Target, a cytochrome P460 domain-containing protein from Gammaproteobacteria: MKKAFLVGLLAAGTAFTALAANDAFSPYVDEKGNISFPKDFRTNMVHLGSWFVPEGGASGFHGVYTEKEAVEAFRKNGKFPDGATLVKELRAHNTGNYTTGSGVSHETGDIKQWFVMVKDGEGRFSDNGSWGDGWGWALFKTDDMNKNASADYKTDCLGCHVPAKANDWIYTEAYPILSE

Starting design, a 76-residue minibinder: MIMTAEEVLKQLKLENVEEFDLFVSNFKKAMEMATPKDIKIAKKVFKRLDKGGIKDSEAQQELVELFPRNKHLIMI

Predicted structure:
Amino acid sequence: MKKAFLVGLLAAGTAFTALAANDAFSPYVDEKGNISFPKDFRTNMVHLGSWFVPEGGASGFHGVYTEKEAVEAFRKNGKFPDGATLVKELRAHNTGNYTTGSGVSHETGDIKQWFVMVKDGEGRFSDNGSWGDGWGWALFKTDDMNKNASADYKTDCLGCHVPAKANDWIYTEAYPILSE
Amino acid sequence: MIMTAEEVLKQLKLENVEEFDLFVSNFKKAMEMATPKDIKIAKKVFKRLDKGGIKDSEAQQELVELFPRNKHLIMI
Repeated sequence: MKKAFLVGLLAAGTAFTALAANDAFSPYVDEKGNISFPKDFRTNMVHLGSWFVPEGGASGFHGVYTEKEAVEAFRKNGKFPDGATLVKELRAHNTGNYTTGSGVSHETGDIKQWFVMVKDGEGRFSDNGSWGDGWGWALFKTDDMNKNASADYKTDCLGCHVPAKANDWIYTEAYPILSE
Repeated sequence: MIMTAEEVLKQLKLENVEEFDLFVSNFKKAMEMATPKDIKIAKKVFKRLDKGGIKDSEAQQELVELFPRNKHLIMI
């Protein structure tokens, strides 16, 4: 009875190990490198920091989120760990007069778009135009959250991030929690 | 007040002309979401950079001033 039970557990353990290896990199990335929108990020990620933009086409609150483990790894190692996901959400704002003073702004329920970056230290998707320079790069629009609106990260994204190359391609000046 | 090409590259944290050209190309697109005032400045700057590139010291100076106040337009 005990010997048969031990053999059964070893077989079950082997099967679980094989399945887990297929999901190790990222829950938001399929085998072809297609990046999916991490819809629950507001409840399963931590708020990294914000940019407030008072006017223009990008006006509002730009909230940035990542996994708790990514913050801890960055504090320790100065870079994001493999599979780390960063999300920037652009929300509209209202400005009004409140008990705290005039010209006080807050975000609204109206969302403009999202940016998503996924760290890839191994270069897993060299044939996919959304991947390069150690990251996967995505833009999600409110009219179709199932489709990355950017097909080529060099054309759409990379040049603007070159000034941040020394900081793992991220503008960490807005995210002081990463260095505390 | 006139910066050399090397000083502009250092100020923007760019290593070479290829990175400068890539930066300008991508930042030009990002500036479409700027304030109306900065869109107007950017149109003039990018038109000059299209002609003179990194050798147009006045356009370079304006680019160095535009970028810090428009970093929020970039992904993350």

The site centres on a helical stretch of the target, Lys154 to Val162, and the following loop with Pro163 and Lys165. Beside it, target strand residues including Leu86, Phe115 and Met117 form a largely hydrophobic pocket. The binder lays helix 2 along the helical stretch, sets helix 4 near target Trp51 and Tyr171, and reaches into the pocket with its C-terminal tail.

All structures and binding outcomes here are computed, not measured. Each mutant is made from, and compared with, the incumbent, the best design so far.

## Mutant 1

In a word, the prediction for E15D/F67Y is neutral. Binder Asp15 keeps the salt bridge that glutamate makes with target Lys165. In helix 4, Tyr67 still lies against target Pro163 and trades a nonpolar contact with target Tyr171 for a hydrogen bond. Binder Phe27 loses touch with target Cys160. The starting design remains the incumbent.

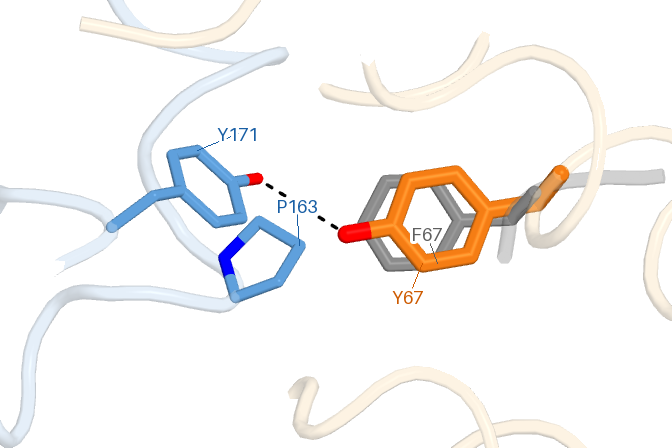
F67Y beside target Pro163 and Tyr171, with the old side chain gray, the new one orange and target residues blue. In every panel, a dashed line is a polar contact in that particular model; some don't hold up in repeat predictions, and the text doesn't count them.

## Mutant 2

Per the model, N26R/F67L probably impairs recognition of the target severely. No reliable pose emerges. In the incumbent, binder Asn26 hydrogen-bonds to the target backbone at Lys154, Thr155, Leu158 and Gly159, an arrangement that arginine may be too long to reproduce. Leu67 also removes the ring facing target Pro163 and Tyr171. Both edits are dropped.

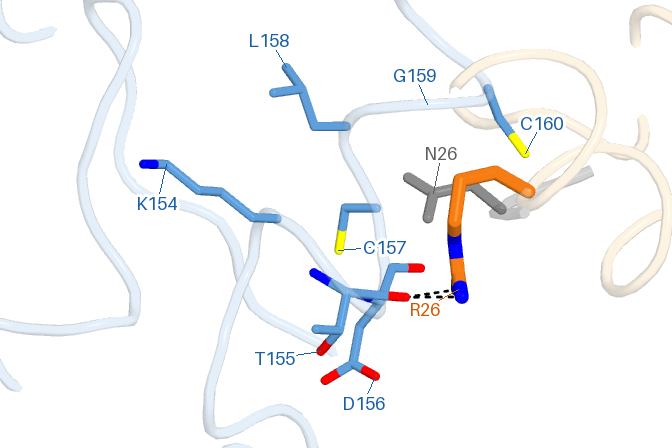
N26R with target Lys154 through Cys160.

## Mutant 3

If the binder takes on L22V/T35E, its predicted engagement with the target will be greatly impaired. The binding mode becomes uncertain. Valine may be too short to reach target Leu158 and Gly159 as binder Leu22 does. Glu35 replaces a loop threonine resting against target Glu55, inviting repulsion. The incumbent stands.

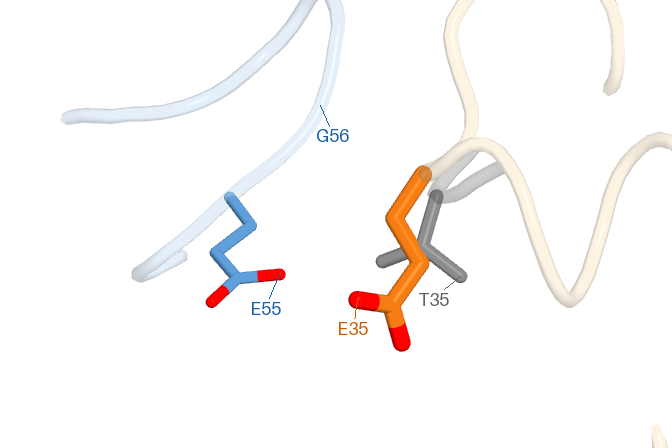
T35E near target Glu55 and Gly56.

## Mutant 4

Put simply, K29Y/M33Q is expected to make the binder stick much less tightly. The model cannot place it with confidence. Tyrosine cannot supply binder Lys29's salt bridge to target Asp156, and glutamine is more polar than binder Met33, which lies over target Gly57 and Ala58 and hydrogen-bonds to them backbone to backbone. Either could matter, and neither is kept.

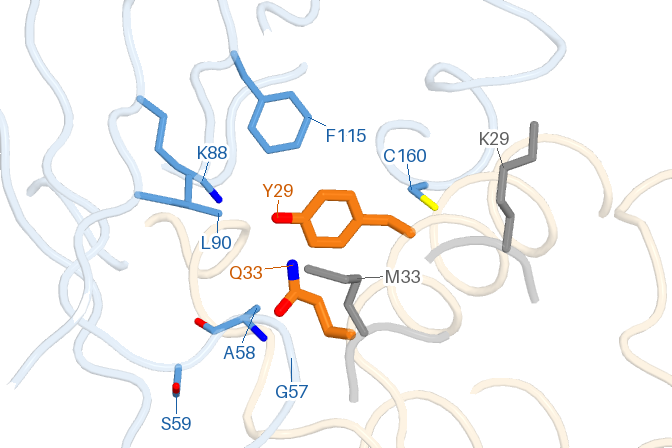
M33Q and K29Y laid onto the earlier design's pose, near target Gly57, Ala58, Lys88 and Phe115.

## Mutant 5

With K29E/K71G, predicted affinity falls steeply. There is no dependable complex to inspect. Binder Glu29 would bring a like charge toward target Asp156. Gly71 deletes a side chain that lies along target Trp51 and Tyr171 and pairs with Glu173, and glycine may also loosen helix 4. The incumbent keeps both lysines.

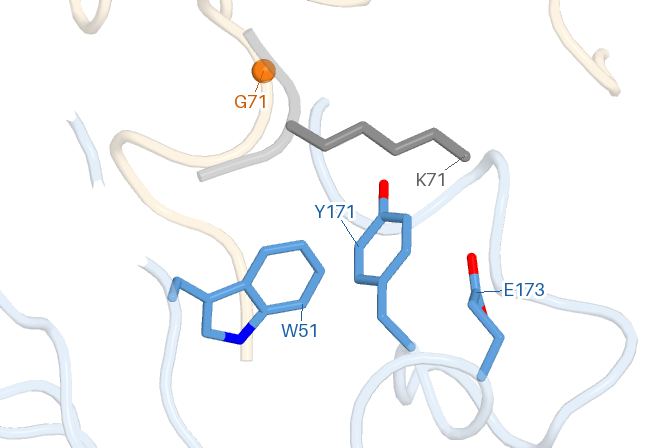
K71G with target Trp51, Tyr171 and Glu173.

## Mutant 6

Following F23S/M75F, the modelled complex shows badly impaired binding. Its geometry is unresolved. Serine strips away the binder ring covering target Gly159 and Pro163. In the tail, flexible Met75 fits among target Phe115, Trp137, Cys157 and His161, where rigid phenylalanine may not. The pair is discarded.

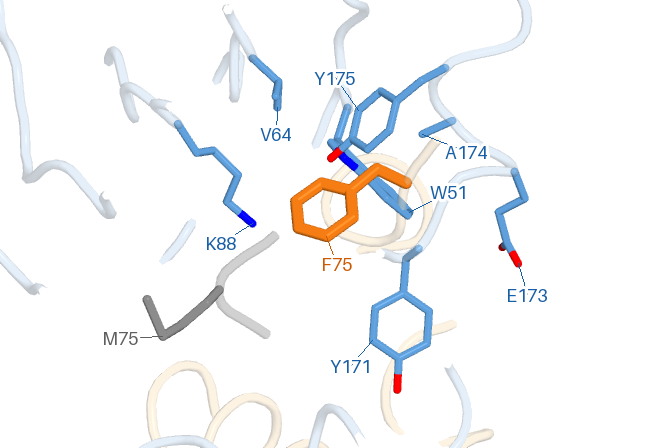
M75F laid onto the earlier design's pose, near target Trp51, Val64, Lys88 and Tyr171.

## Mutant 7

Summed up briefly, the prediction for E19R/F27V is far worse. No trustworthy pose is found. Binder Glu19 touches target Val162 and pairs with Lys165, so arginine plausibly turns attraction into repulsion. Val27, also in helix 2, offers less surface than phenylalanine to target Cys160. The incumbent is unchanged.

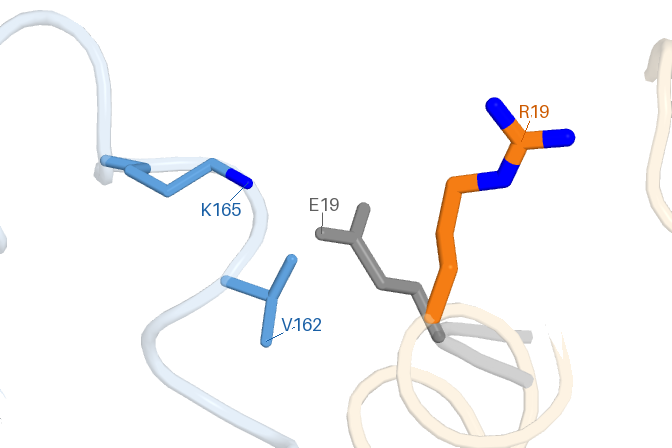
E19R laid onto the earlier design's pose, beside target Val162 and Lys165.

## Mutant 8

Per the model, R48S/I74V probably enhances recognition of the target greatly. Binder position 48, in helix 3, has no lasting target contact as either residue. In the tail, the smaller Val74 keeps the backbone hydrogen bond to target Lys88 and the contacts with Cys160 and Tyr171, but leaves His161. These contacts do not explain the gain, and neither edit can be credited alone. This mutant becomes the incumbent.

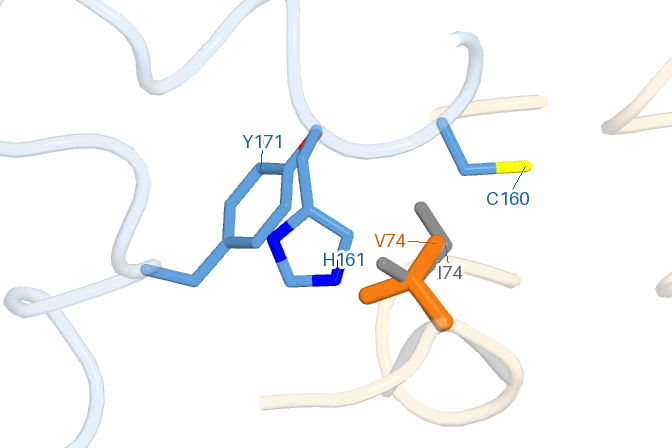
I74V with target Cys160, His161 and Tyr171.

## Mutant 9

If the binder takes on N26S/H72E, its modelled engagement will likely be much weaker. Binder Ser26 keeps hydrogen bonds to the target backbone at Lys154, Thr155 and Gly159 but misses Leu158, perhaps for lack of reach. Glu72 stays against target Trp51 and Val53 but loses histidine's backbone hydrogen bond to target His62, while binder Lys71 leaves Trp51. Neither edit is retained.

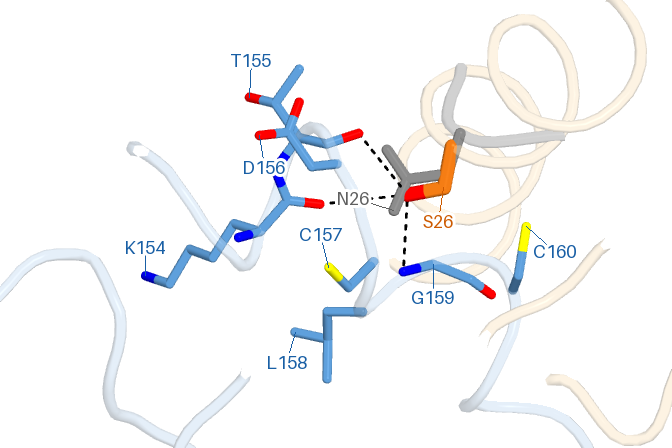
N26S with target Lys154 through Cys160.

## Mutant 10

Put simply, N26W/A34E is predicted to loosen the binder's hold considerably. Binder Trp26 lies against target Cys157, Gly159 and Cys160, but of asparagine's hydrogen bonds only a backbone link to Thr155 remains. Glu34 gains a hydrogen bond to the backbone of target Gly57, which alanine only grazes. Binder Glu15 loses its bridge to target Lys165. Added bulk seems a poor substitute for the polar network, and the incumbent stays.

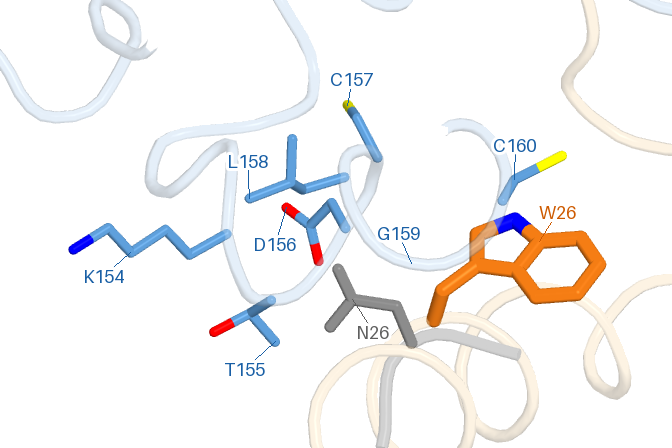
N26W with target Lys154 through Cys160.

## Mutant 11

With M31I/Q60E, computed affinity rises. Neither binder position, in helices 2 and 4 respectively, contacts the target steadily before or after. In the tail, Val74 regains target His161, while Ile76 loses a contact with target Val116 and a backbone hydrogen bond to His161. The benefit may be indirect, through the binder's fold or charge, but the contacts leave it unexplained. This mutant is the new incumbent.

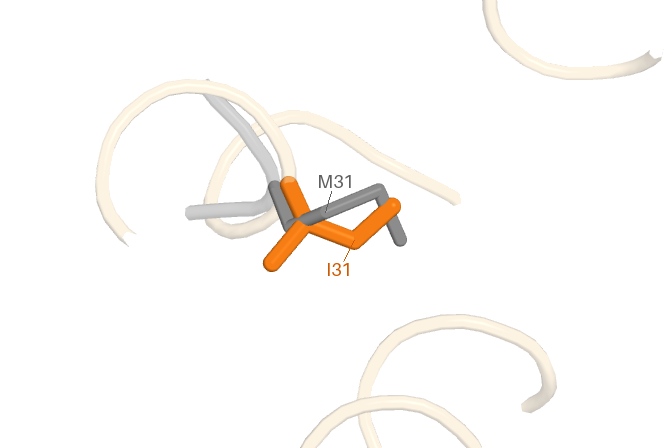
M31I, with no target residue close enough to be drawn.

## Mutant 12

Following K13R/F23W, the complex shows sharply impaired binding in the prediction. Binder Arg13 keeps lysine's contact with target Pro163, adding a hydrogen bond to its backbone and a salt bridge to target Glu173. Trp23 still covers target Gly159 and Pro163, but binder Phe27 leaves target Cys160. The larger ring may crowd helix 2, though mutant 1 loses that same contact without penalty. The incumbent holds.

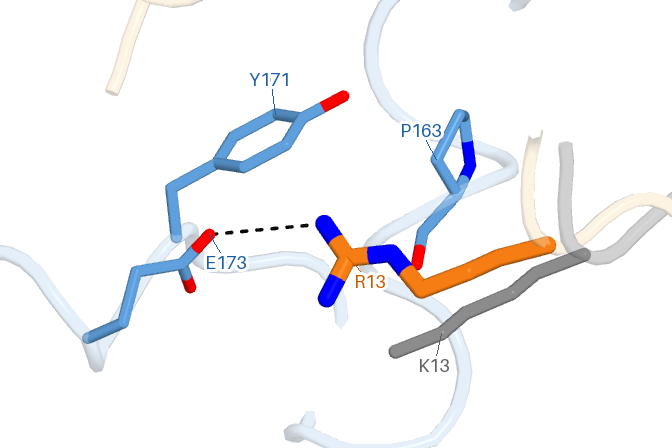
K13R with target Pro163, Tyr171 and Glu173.

## Mutant 13

In short, the forecast for L22T/A34Y is far worse. The binder finds no convincing placement. Thr22, like valine earlier, is short and beta-branched, and may serve target Leu158 and Gly159 poorly. Tyr34 puts a large ring where binder alanine just brushes target Gly56 and Gly57. Both edits are set aside.

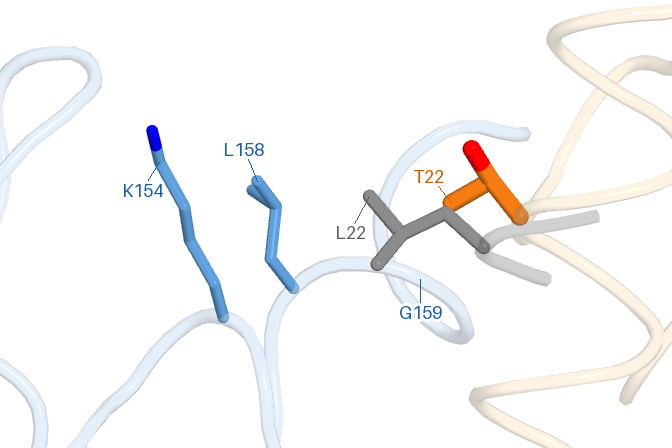
L22T laid onto the earlier design's pose, near target Lys154, Leu158 and Gly159.

## Mutant 14

Per the model, F27Y/K71R probably impairs recognition of the target. Binder Tyr27 meets target Cys160 as phenylalanine does. Arg71 preserves the salt bridge to target Glu173 and the contact with Tyr171, but loses Trp51. Charge alone may therefore not suffice at position 71, although the new hydroxyl at 27 could also be responsible. The incumbent remains.

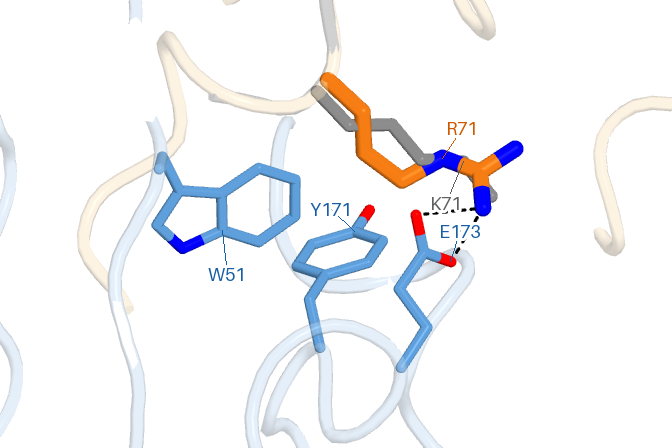
K71R with target Trp51, Tyr171 and Glu173.

## Mutant 15

If the binder takes on L14I/F23W, its engagement is expected to drop markedly. In the loop, binder Ile14 keeps leucine's contacts with target Val162 and Pro163. Trp23 now extends to target Cys160, which binder Phe27 again gives up. The same pattern alongside a different partner edit suggests that tryptophan is too large here, though it is never tested alone. Neither edit goes forward.

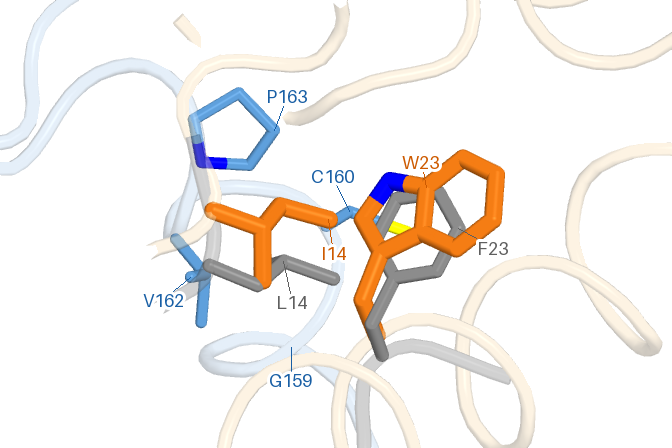
F23W and L14I with target Gly159, Cys160, Val162 and Pro163.

## Mutant 16

Put simply, L22Q/I76L makes the modelled binder stick far less tightly. Polar binder Gln22 keeps target Gly159 but loses Leu158. Terminal Leu76 keeps its backbone pairing with target Tyr171 and gains Val64 and a hydrogen bond to His161, but gives up Val87, Phe115, Ile170 and Tyr175. The pocket may distinguish between the two isomers. The Glu15 bridge to target Lys165 also disappears, and the incumbent stands.

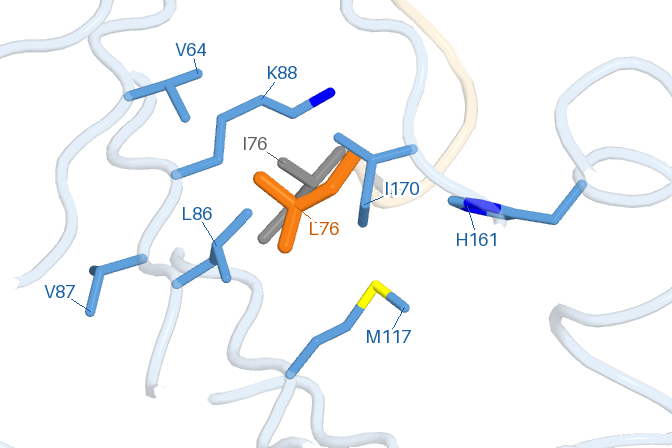
I76L among target Val64, Leu86, Val87, Lys88, Met117, His161 and Ile170.

## Mutant 17

With E15K/F23R, predicted affinity falls a long way. The model settles on no credible pose. Binder Lys15 would face target Lys165 with a like charge, and Arg23 would bring charge to the nonpolar patch at target Gly159 and Pro163. Either could account for the loss, and both are dropped.

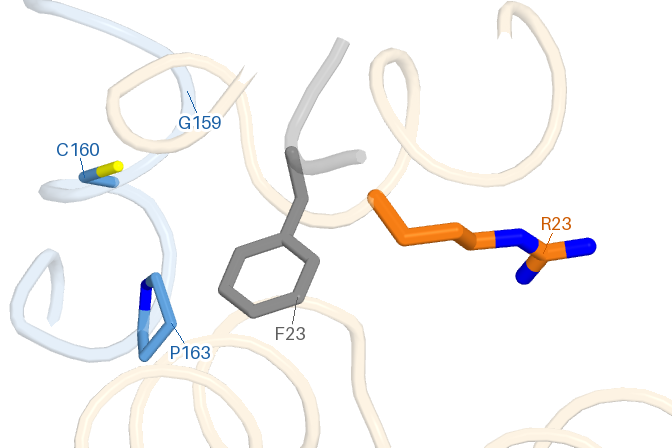
F23R laid onto the earlier design's pose, near target Gly159, Cys160 and Pro163.

## What the predictions favor

The best design is mutant 11, carrying M31I/R48S/Q60E/I74V. Its modelled interface is confident, and its predicted binding is far better than that of the start.

Final sequence: MIMTAEEVLKQLKLENVEEFDLFVSNFKKAIEMATPKDIKIAKKVFKSLDKGGIKDSEAEQELVELFPRNKHLVMI

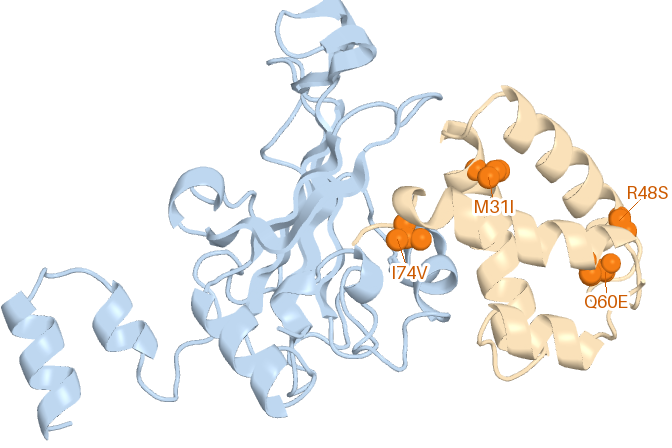
The final complex, with the target pale blue, the binder pale orange and side chains that differ from the start as orange spheres.

Of the retained edits, only I74V touches the target steadily, so positions away from the interface deserve attention. Because all edits come in pairs, preferences at single positions are inferences.

Along binder helix 2, the predictions favor hydrophobic Leu22 against target Leu158, phenylalanine at 23 and 27 over target Gly159, Cys160 and Pro163, and the compact amide of Asn26 for the target's exposed backbone. Around these, they favor complementary charge: acids at binder 15 and 19 for target Lys165, Lys29 for target Asp156, and Lys71 for target Glu173 and the neighbouring aromatic rings. Binder position 67 accepts phenylalanine or tyrosine. The binder's tail is best served by small Val74, flexible Met75 and beta-branched Ile76, with its backbone hydrogen-bonded to target Lys88, His161 and Tyr171.

The predictions disfavor charge reversals at the salt bridges, short or polar residues at binder 22, replacements for Phe23 or Asn26 whether larger or smaller, and reshaping the side chains at 75 and 76.